# Fitting a nanobody to a DUF302 protein

The target is a DUF302 domain-containing protein from a Dehalococcoidia bacterium. The site is a mostly helical surface with loops at its edges.

Target sequence: MSSSPVLQFRIDLPFAAAEEAVRAALAVEGFGILTEVNVAAVFKSRLGLDTPPQKLLGACNPDLAHASLEAEPSVGAFLPCGVALREGEAPGQTLVALQNPALLAGMFSTPGLETPSLDATTRLTRALSSIGSPV

Starting nanobody: QVQLQESGGGLVQAGGSLRLSCTYSGQTSSIVLMGWFRQAPGKERETVATILFVNGNTQYADAVKGRFTISRDNAKDTVYLEMNSLKPEDTAVYYCASTYKVSEDFYEYNWGQGTQVTVSS

The predicted pose of the binder on its target:
Amino acid sequence: MSSSPVLQFRIDLPFAAAEEAVRAALAVEGFGILTEVNVAAVFKSRLGLDTPPQKLLGACNPDLAHASLEAEPSVGAFLPCGVALREGEAPGQTLVALQNPALLAGMFSTPGLETPSLDATTRLTRALSSIGSPV
Amino acid sequence: QVQLQESGGGLVQAGGSLRLSCTYSGQTSSIVLMGWFRQAPGKERETVATILFVNGNTQYADAVKGRFTISRDNAKDTVYLEMNSLKPEDTAVYYCASTYKVSEDFYEYNWGQGTQVTVSS
């Protein structure tokens, strides 16, 4: 089990194309995007800052979410699964950070939470590995 | 909406080669990602190889790097998996899968029916 709270990947695509690839890869693993925050737009409108593209996505696999919430209702504070995209340092590169569900489940010590959390970690890792490289 | 048909599986001796084909049809202009996945009896499904339609970038599972090649022929609406230096542990049902954009915020996926690859020792 990874000790990192996030799982990180690099995608060799510009930001907009990388986001489409992420959404497509997550869909094949049963994850749809339920929430989205355009961070750059928020910083511009609220703080007057121009920042590189950055989006926070909330990914949900309904079967895994249902199993998790039945086992531990308070896990909802960590759902949907966070997927953060930001522009990389090199041209044509995007970085993705995924919430690590297995690590978070271990913090609850709830017996019924481990299985759906490990399944989520496996599926999320498989999705991002199909379009990018771990970093 | 995107239909997939696999072919090319079969029985082959260790060290041999096979080429799998996946013909896609329907809303093919919306395809974002295609790939080959495999599942052996009693094992989890695993990714074998993927290809992004926007630029042709490919990714491979470590177990198949250097032996397998995924490619796309746009004229024939077909994605191939060239499998060389086959090992008994490559024995599995191989599935083609496609993820495609349905609307601005919605992506769907589809799987083929699978094709059996058996590598005898």
């Amino acid at each position: 089990m990874s000790s990192s709270p996030v799982l990180q990947f690099r995608i060799d695509l510009p930001f907009a194309a990388a986001e489409e690839a992420v959404r497509a890869a997550l869909a094949v693993e049963g994850f749809g995007i339920l929430t989205e925050v355009n961070v750059a737009a928020v910083f511009k409108s609220r703080l007057g800052l121009d920042t590189p593209p950055q989006k926070l996505l909330g990914a949900c696999n309904p079967d895994l979410a249902h199993a998790s919430l039945e086992a531990e209702p308070s896990v909802g504070a960590f759902l949907p699964c966070g997927v953060a995209l930001r522009e990389g340092e090199a041209p044509g590169q995007t970085l993705v950070a995924l919430q690590n569900p297995a690590l978070l489940a271990g913090m609850f010590s709830t017996p019924g939470l481990e299985t759906p959390s490990l399944d989520a970690t496996t599926r999320l890792t498989r999705a991002l590995s199909s379009i990018g490289s771990p970093v | 909406q995107v239909q997939l048909q696999e072919s090319g599986g079969g029985l082959v001796q260790a060290g041999g080669s096979l080429r799998l084909s996946c013909t896609y049809s329907g809303q093919t202009s919306s395809i974002v990602l295609m790939g080959w996945f495999r599942q052996a009896p009693g094992k989890e499904r695993e990714t074998v190889a993927t290809i992004l339609f926007v630029n042709g970038n490919t990714q491979y599972a470590d177990a198949v790097k250097g032996r397998f090649t995924i490619s796309r022929d746009n004229a024939k609406d077909t994605v191939y998996l060239e499998m060389n230096s086959l090992k008994p542990e490559d024995t599995a049902v191989y599935y083609c899968a496609s993820t495609y954009k349905v609307s601005e915020d919605f992506y769907e996926y589809n799987w083929g029916q699978g094709t059996q690859v058996t590598v005898s020792s």

Residues are numbered sequentially along each chain, without an antibody numbering scheme. On the target, a helical stretch presents charged Glu20 and Arg23 beside small nonpolar residues: Ala21, Ala24, Ala25, Ala27 and Val28. Another supplies Ser129, Ser130 and Ile131, while loops add Asp12, Leu13 and Gly132.

Every structure and outcome here comes from a computer prediction, and none has been measured at the bench. Each mutant is made from the parent, the best design so far, and compared with it. All mutations are in the nanobody's binding loops, CDR1, CDR2 and CDR3, and are dropped unless the mutant becomes the new parent.

## The loops around the alanine-rich helix

Pairing p.Asn55Gly in CDR2 with p.Thr99Pro in CDR3 gives a mutant that comes out behind in the prediction. In the parent, Asn55 grazes target Asp12 and Leu13, while the nanobody's Thr99 rests on target Ala24 and hydrogen-bonds to its backbone. The mutant cannot be placed reliably on the target. Proline lacks the hydroxyl for that bond and glycine may loosen CDR2, so either could be responsible.

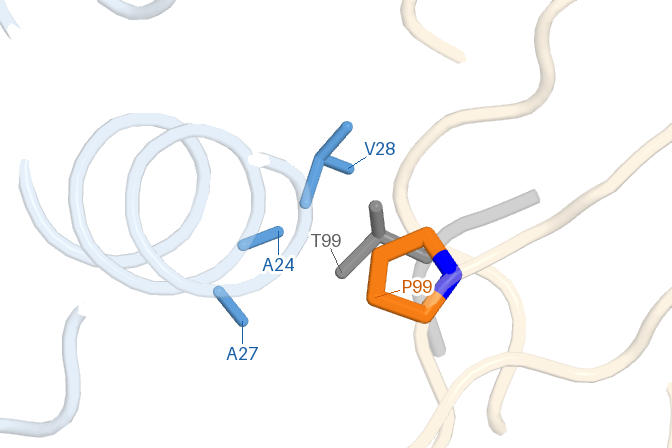
The p.Thr99Pro mutation beside target Ala24, Ala27 and Val28, with the old side chain gray, the new one orange and the target's residues blue. Each close-up shows one of several predicted models, with close polar atoms joined by dashes; the discussion ignores those that don't recur across predictions.

With p.Tyr109Arg in CDR3, the mutant comes out far ahead and becomes the parent. The tyrosine lay against target Ala27 and Val28, whereas arginine keeps only Val28, presumably using the nonpolar stem of its side chain. Elsewhere, nanobody Asn55, Thr99 and Lys101 settle against target Leu13, Val28 and Glu20, respectively, although nanobody Leu33 eases off target Ala25 and Ile131.

The nanobody's Asp105 also no longer sits close to the target's like-charged Glu36. The gain may therefore reflect how the whole interface settles more than any contact made by arginine itself.

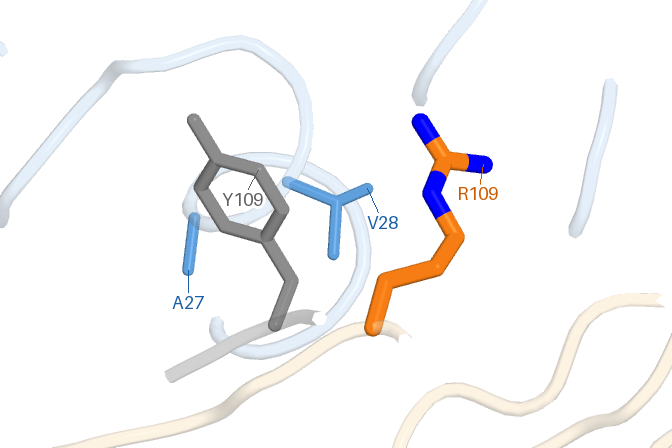
The p.Tyr109Arg mutation with target Ala27 and Val28.

Combining p.Leu33Arg in CDR1 with p.Arg109Ile puts the mutant far behind in the prediction. The parent's Leu33 lightly touches target Ser130 and Ile131, and its Arg109 leans on target Val28. With both replaced, no dependable complex emerges. A charge in the largely nonpolar surroundings of nanobody position 33 is a plausible problem, but this pair cannot separate it from the loss of Arg109.

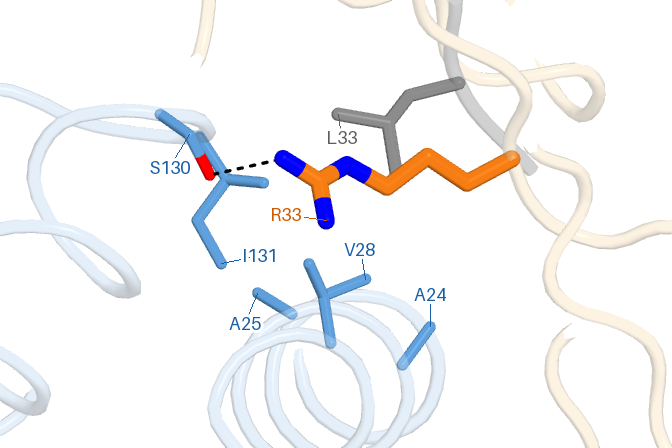
The p.Leu33Arg mutation among target Ala24, Ala25, Val28, Ser130 and Ile131.

The mutant carrying p.Val54Ala in CDR2 and p.Lys101Arg in CDR3 comes out ahead, and both mutations are carried forward. Alanine only brushes target Leu13, where valine sat snugly, and arginine preserves the salt bridge that lysine made with target Glu20. Nanobody Val32 also gains contact with target Glu20 and Ala21. Arginine's broad charged tip pairs well with a carboxylate, and a smaller CDR2 residue might let the loops sit closer, but neither mutation can be credited alone.

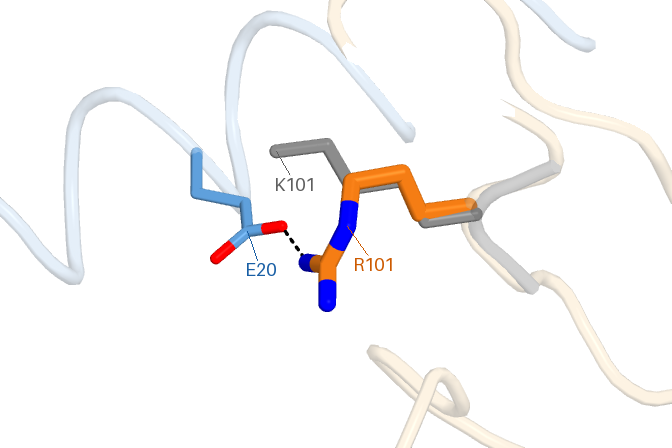
The p.Lys101Arg mutation and target Glu20.

In CDR3, p.Tyr107Arg leaves the mutant far behind. The parent's tyrosine lies along the helix, covering target Glu20, Arg23, Ala24 and Ala27, and with arginine there the nanobody's placement becomes uncertain. A flat ring probably suits the low surface formed by the alanines, while an added positive charge may be repelled by target Arg23.

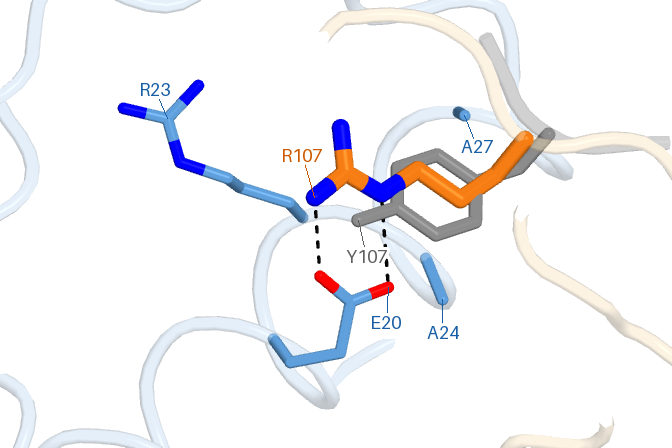
The p.Tyr107Arg mutation by target Glu20, Arg23, Ala24 and Ala27.

## CDR2's backbone contacts and the flank of CDR3

The CDR2 mutant p.Thr50Gln comes out behind in the prediction. Threonine sits against target Ser130 and hydrogen-bonds to its backbone, but glutamine loses the bond and hardly meets the serine. Nanobody Ala54 gains contact with target Leu13, yet nanobody Asn57 loses its bond to the backbone of target Asp12, and nanobody Gln59 leaves target Ile131 and Gly132. Glutamine can donate a hydrogen bond too, so the trouble is probably its length and shape.

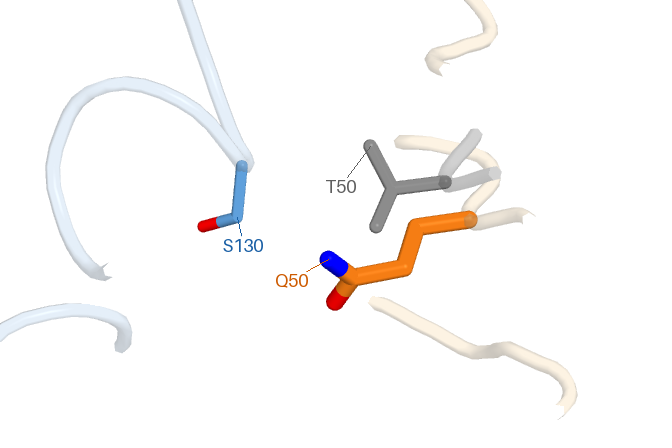
The p.Thr50Gln mutation next to target Ser130.

Together, p.Thr50Tyr and p.Tyr107Trp land far behind the parent. The old residues supplied the bond to target Ser130 and the cover over target Glu20, Arg23, Ala24 and Ala27. The mutant has no trustworthy modelled arrangement. Both replacements are bulkier, which suggests crowding, though it is unclear at which position.

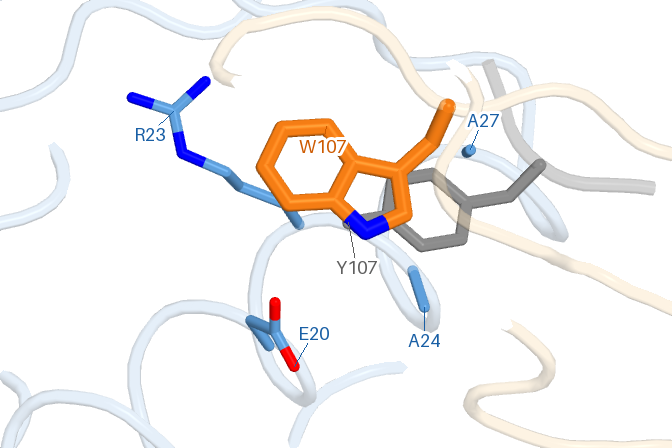
The p.Tyr107Trp mutation with target Glu20, Arg23, Ala24 and Ala27.

The prediction puts p.Glu108Tyr, in CDR3, behind the parent. Glutamate only skims target Val28, and tyrosine finds no consistent partner on the target. These contacts do not explain the loss.

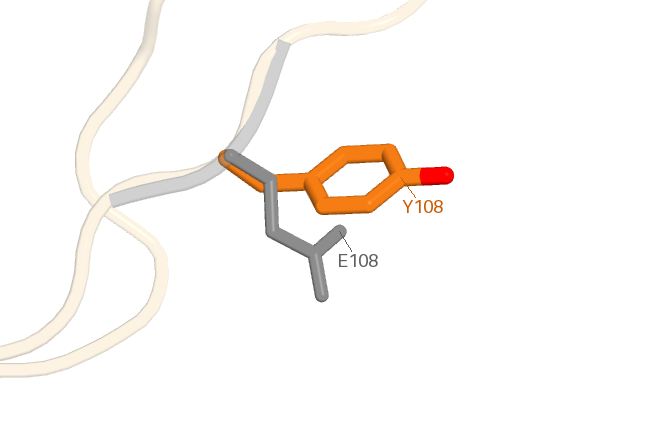
The p.Glu108Tyr mutation, with no target residue near enough to be drawn.

A CDR2 mutant with p.Asn57Arg and p.Gln59Ser comes out behind. Arginine gives up asparagine's bond to the backbone of target Asp12. Instead it hydrogen-bonds to target Ser133 and the backbone of target Ser129 and Gly132, and lies on target Ile131 and Gly132. Serine keeps only target Ser130 from the patch that glutamine covered.

Nanobody Leu52 trades target Leu13 for Ala21, nanobody Ala54 meets target Leu13, and nanobody Arg109 bonds to the backbone of target Val28. However, nanobody Thr50 loses its hold on target Ser130. The new contacts apparently fail to repay the ones displaced.

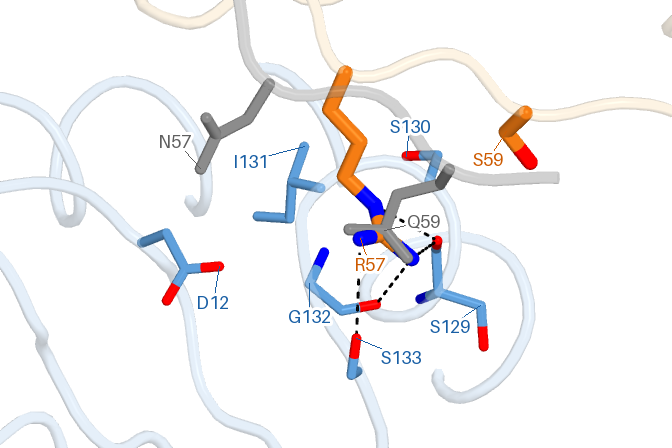
The p.Asn57Arg and p.Gln59Ser mutations with target Asp12 and Ser129 through Ser133.

## CDR3 and CDR1 around the target's Val28

Making p.Arg101Tyr and p.Arg109Trp together sends the mutant far behind in the prediction. The parent's arginines provide the salt bridge to target Glu20 and a contact with target Val28, and no convincing complex is found with rings in their place. Tyrosine cannot replace the charge pairing, and tryptophan may be too bulky, but their effects are not separated here.

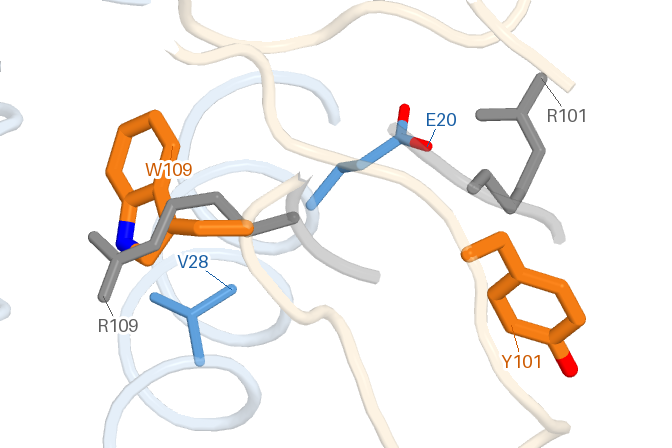
The p.Arg101Tyr and p.Arg109Trp mutant laid onto the parent's pose, with target Glu20 and Val28.

On its own, p.Leu33Arg comes out far behind. Leucine's light touch on target Ser130 and Ile131 gives way to a nanobody that cannot be positioned with confidence. This mutation is thus enough for a large predicted loss even with nanobody Arg109 intact, probably because it puts a charge between the target's helical stretches with no acidic partner.

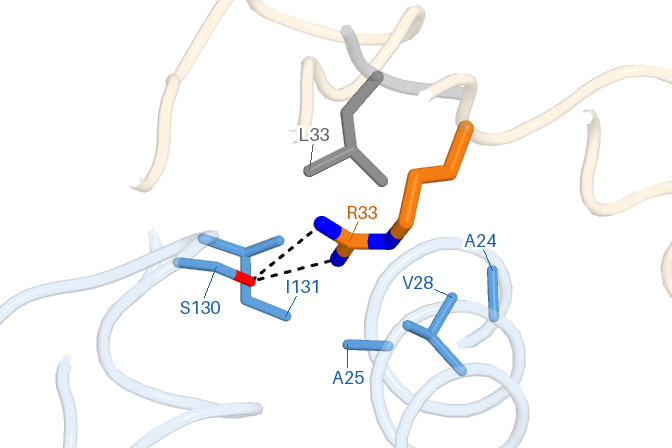
The p.Leu33Arg mutation facing target Ala24, Ala25, Val28, Ser130 and Ile131.

With p.Arg109Gly, the mutant falls far behind. Glycine removes the side chain that rested on target Val28, and the modelled docking becomes unreliable. This suggests that arginine's earlier benefit involves more than getting tyrosine out of the way, although glycine may also make the loop too flexible.

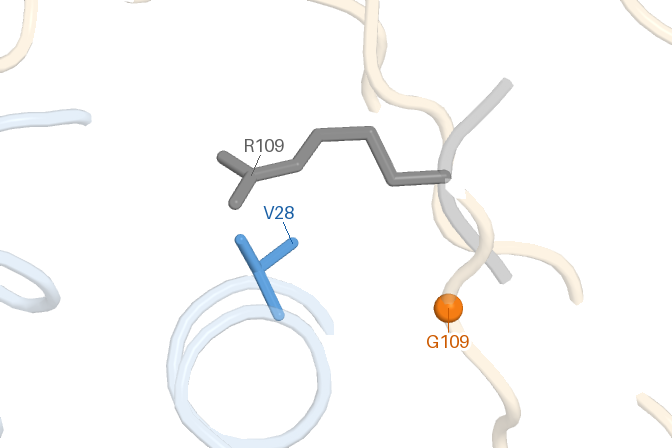
The p.Arg109Gly mutation beside target Val28.

In CDR1, p.Leu33Gly comes out behind in the prediction. The nanobody shifts on the target, leaving glycine faintly touching target Val28 where leucine had brushed target Ser130 and Ile131. Nanobody framework residue Thr47 picks up hydrogen bonds to target Glu29 and Arg126. Meanwhile, nanobody Val32 loses target Glu20 and Ala21, and nanobody Thr50 loses its bond to target Ser130. Even a lightly touching leucine seems to help keep the interface aligned.

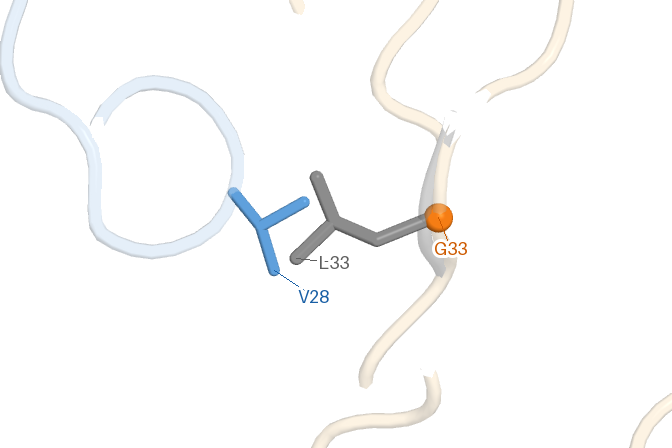
The p.Leu33Gly mutation near target Val28, with the parent laid onto the mutant's pose.

The CDR3 mutation p.Thr99Gly also finishes behind the parent. Threonine fits against target Ala24 and Val28, which glycine scarcely reaches. Nanobody Leu33 moves onto target Ala24 and Ala25, and nanobody Phe37 onto target Val28, but CDR2 gives up contacts with target Asp12, Leu13 and Gly132. Closing the gap on one side may pull the other side loose.

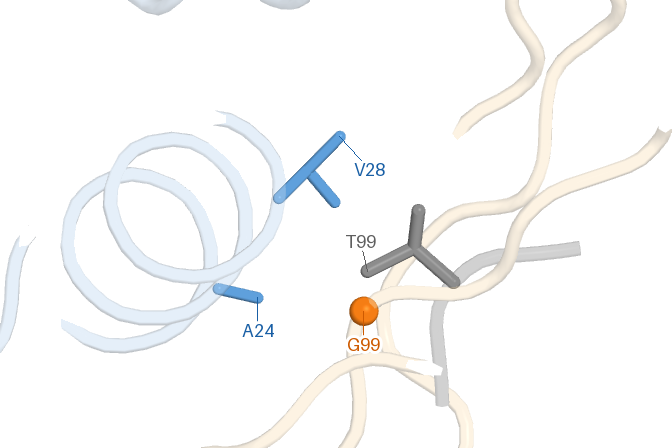
The p.Thr99Gly mutation with target Ala24 and Val28.

For p.Arg109Phe, the prediction places the mutant far behind. Phenylalanine meets target Val28 as arginine does, so the differences lie elsewhere. Nanobody Leu33 regains target Ala25 and Ile131, and nanobody Ala54 gains target Leu13, while nanobody Leu52, Asn57 and Thr99 lose target Leu13, Asp12 and Val28, respectively. This partly resembles the tyrosine-bearing starting design, suggesting that a ring here seats the nanobody less favorably.

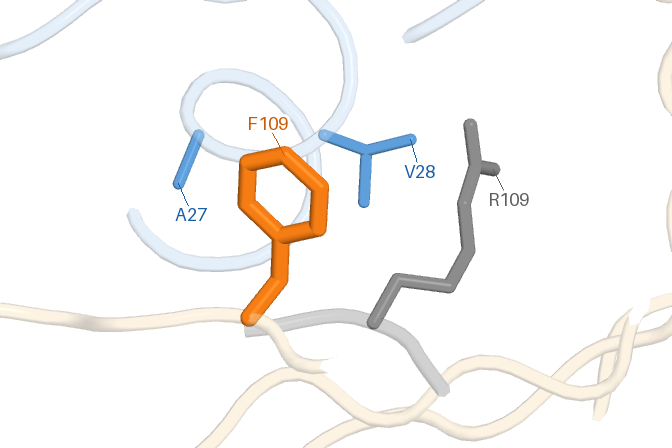
The p.Arg109Phe mutation alongside target Ala27 and Val28.

## CDR2 and CDR1 around the target's Ser130 and Ile131

The mutant with p.Asn57Lys comes out behind. Lysine lies against target Ile131 and Gly132, abandoning asparagine's hydrogen bond to the backbone of target Asp12. Arginine made a similar move, so long basic side chains here appear to swap a useful bond for less valuable contacts.

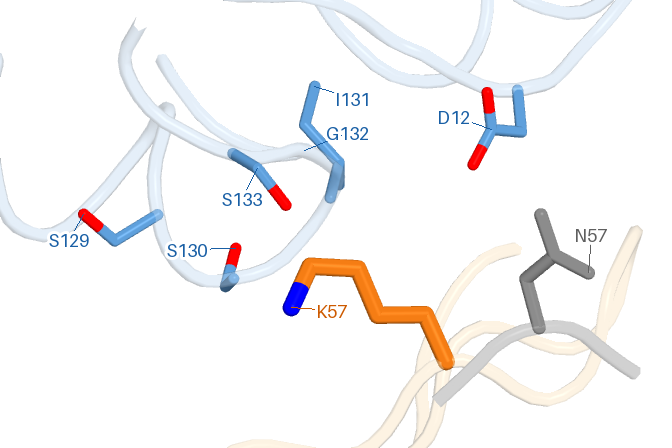
The p.Asn57Lys mutation with target Asp12 and Ser129 through Ser133.

With p.Leu33Tyr, the mutant comes out ahead in the prediction and becomes the parent. Where leucine only grazed target Ser130 and Ile131, tyrosine sits firmly against both and also reaches target Ala25. A large, uncharged ring probably fills the space between the helical stretches, a reading that also fits the losses with tiny glycine and charged arginine.

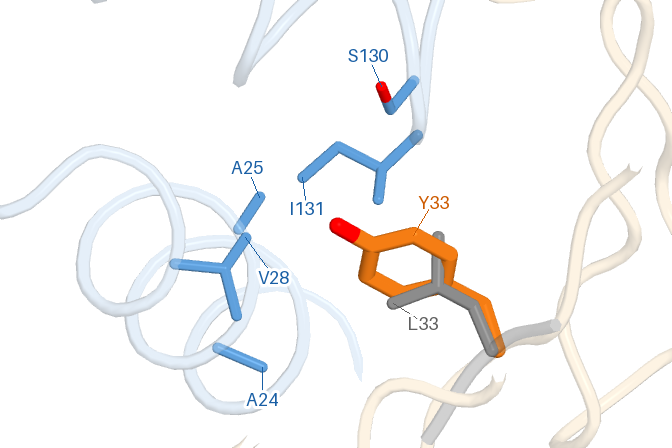
The p.Leu33Tyr mutation among target Ala24, Ala25, Val28, Ser130 and Ile131.

Joining p.Val32Thr in CDR1 with p.Thr50Ile in CDR2 leaves the mutant far behind. The parent's Val32 nestles against target Glu20, Ala21 and Ala24, and its Thr50 bonds to the backbone of target Ser130. The mutant yields no reliable placement. Shapes change little, but one mutation brings a hydroxyl to a mostly nonpolar contact and the other removes a bonding hydroxyl. Either or both could explain the loss.

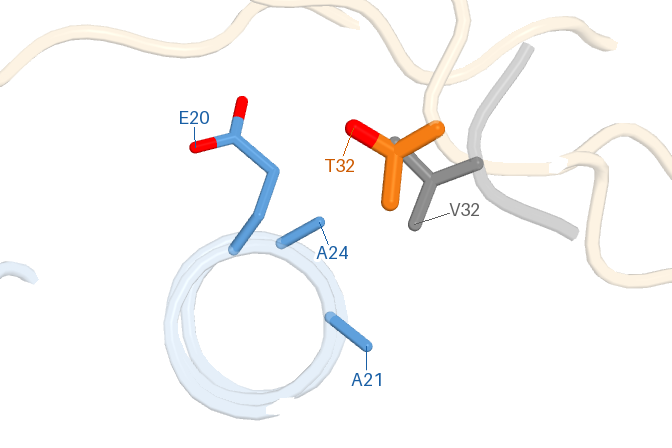
The p.Val32Thr mutation by target Glu20, Ala21 and Ala24.

## The whole interface

The best design carries p.Leu33Tyr, p.Val54Ala, p.Lys101Arg and p.Tyr109Arg. It comes out far ahead of the starting nanobody in the prediction, and its interface is modelled with confidence.

Final nanobody: QVQLQESGGGLVQAGGSLRLSCTYSGQTSSIVYMGWFRQAPGKERETVATILFANGNTQYADAVKGRFTISRDNAKDTVYLEMNSLKPEDTAVYYCASTYRVSEDFYERNWGQGTQVTVSS

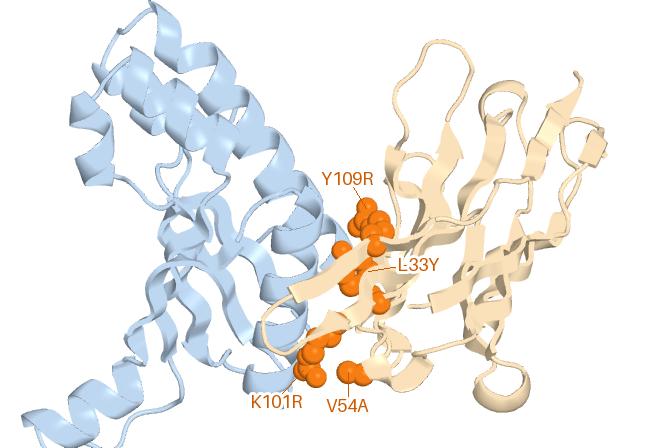
The final complex, with the target pale blue, the nanobody pale orange and the side chains that differ from the start as orange spheres.

Along the target's alanine-rich helix, the predictions favor close-fitting, uncharged side chains: nanobody Val32 and Thr99 against the small helical residues, Tyr107 lying along them, and Tyr33 spanning from target Ala25 to Ser130 and Ile131. They also favor a positive residue at nanobody position 101, facing target Glu20, and arginine at nanobody position 109, against target Val28. The benefit of nanobody Arg101 over lysine is seen only together with Ala54.

In CDR2, the favored pattern is polar side chains sized to reach the target's backbone, with nanobody Thr50 and Gln59 bonding to target Ser130, and nanobody Asn55 and Asn57 to target Asp12. Nanobody Leu52 adds nonpolar cover over target Leu13 and Ile131.

The predictions weigh against a nanobody with arginine at 33 or 107, glycine at 33, 99 or 109, an aromatic ring at 109, tyrosine at 108, or a long basic residue at 57. They favor keeping threonine at 50, and more broadly, preserving the existing backbone hydrogen bonds over adding contacts that displace them.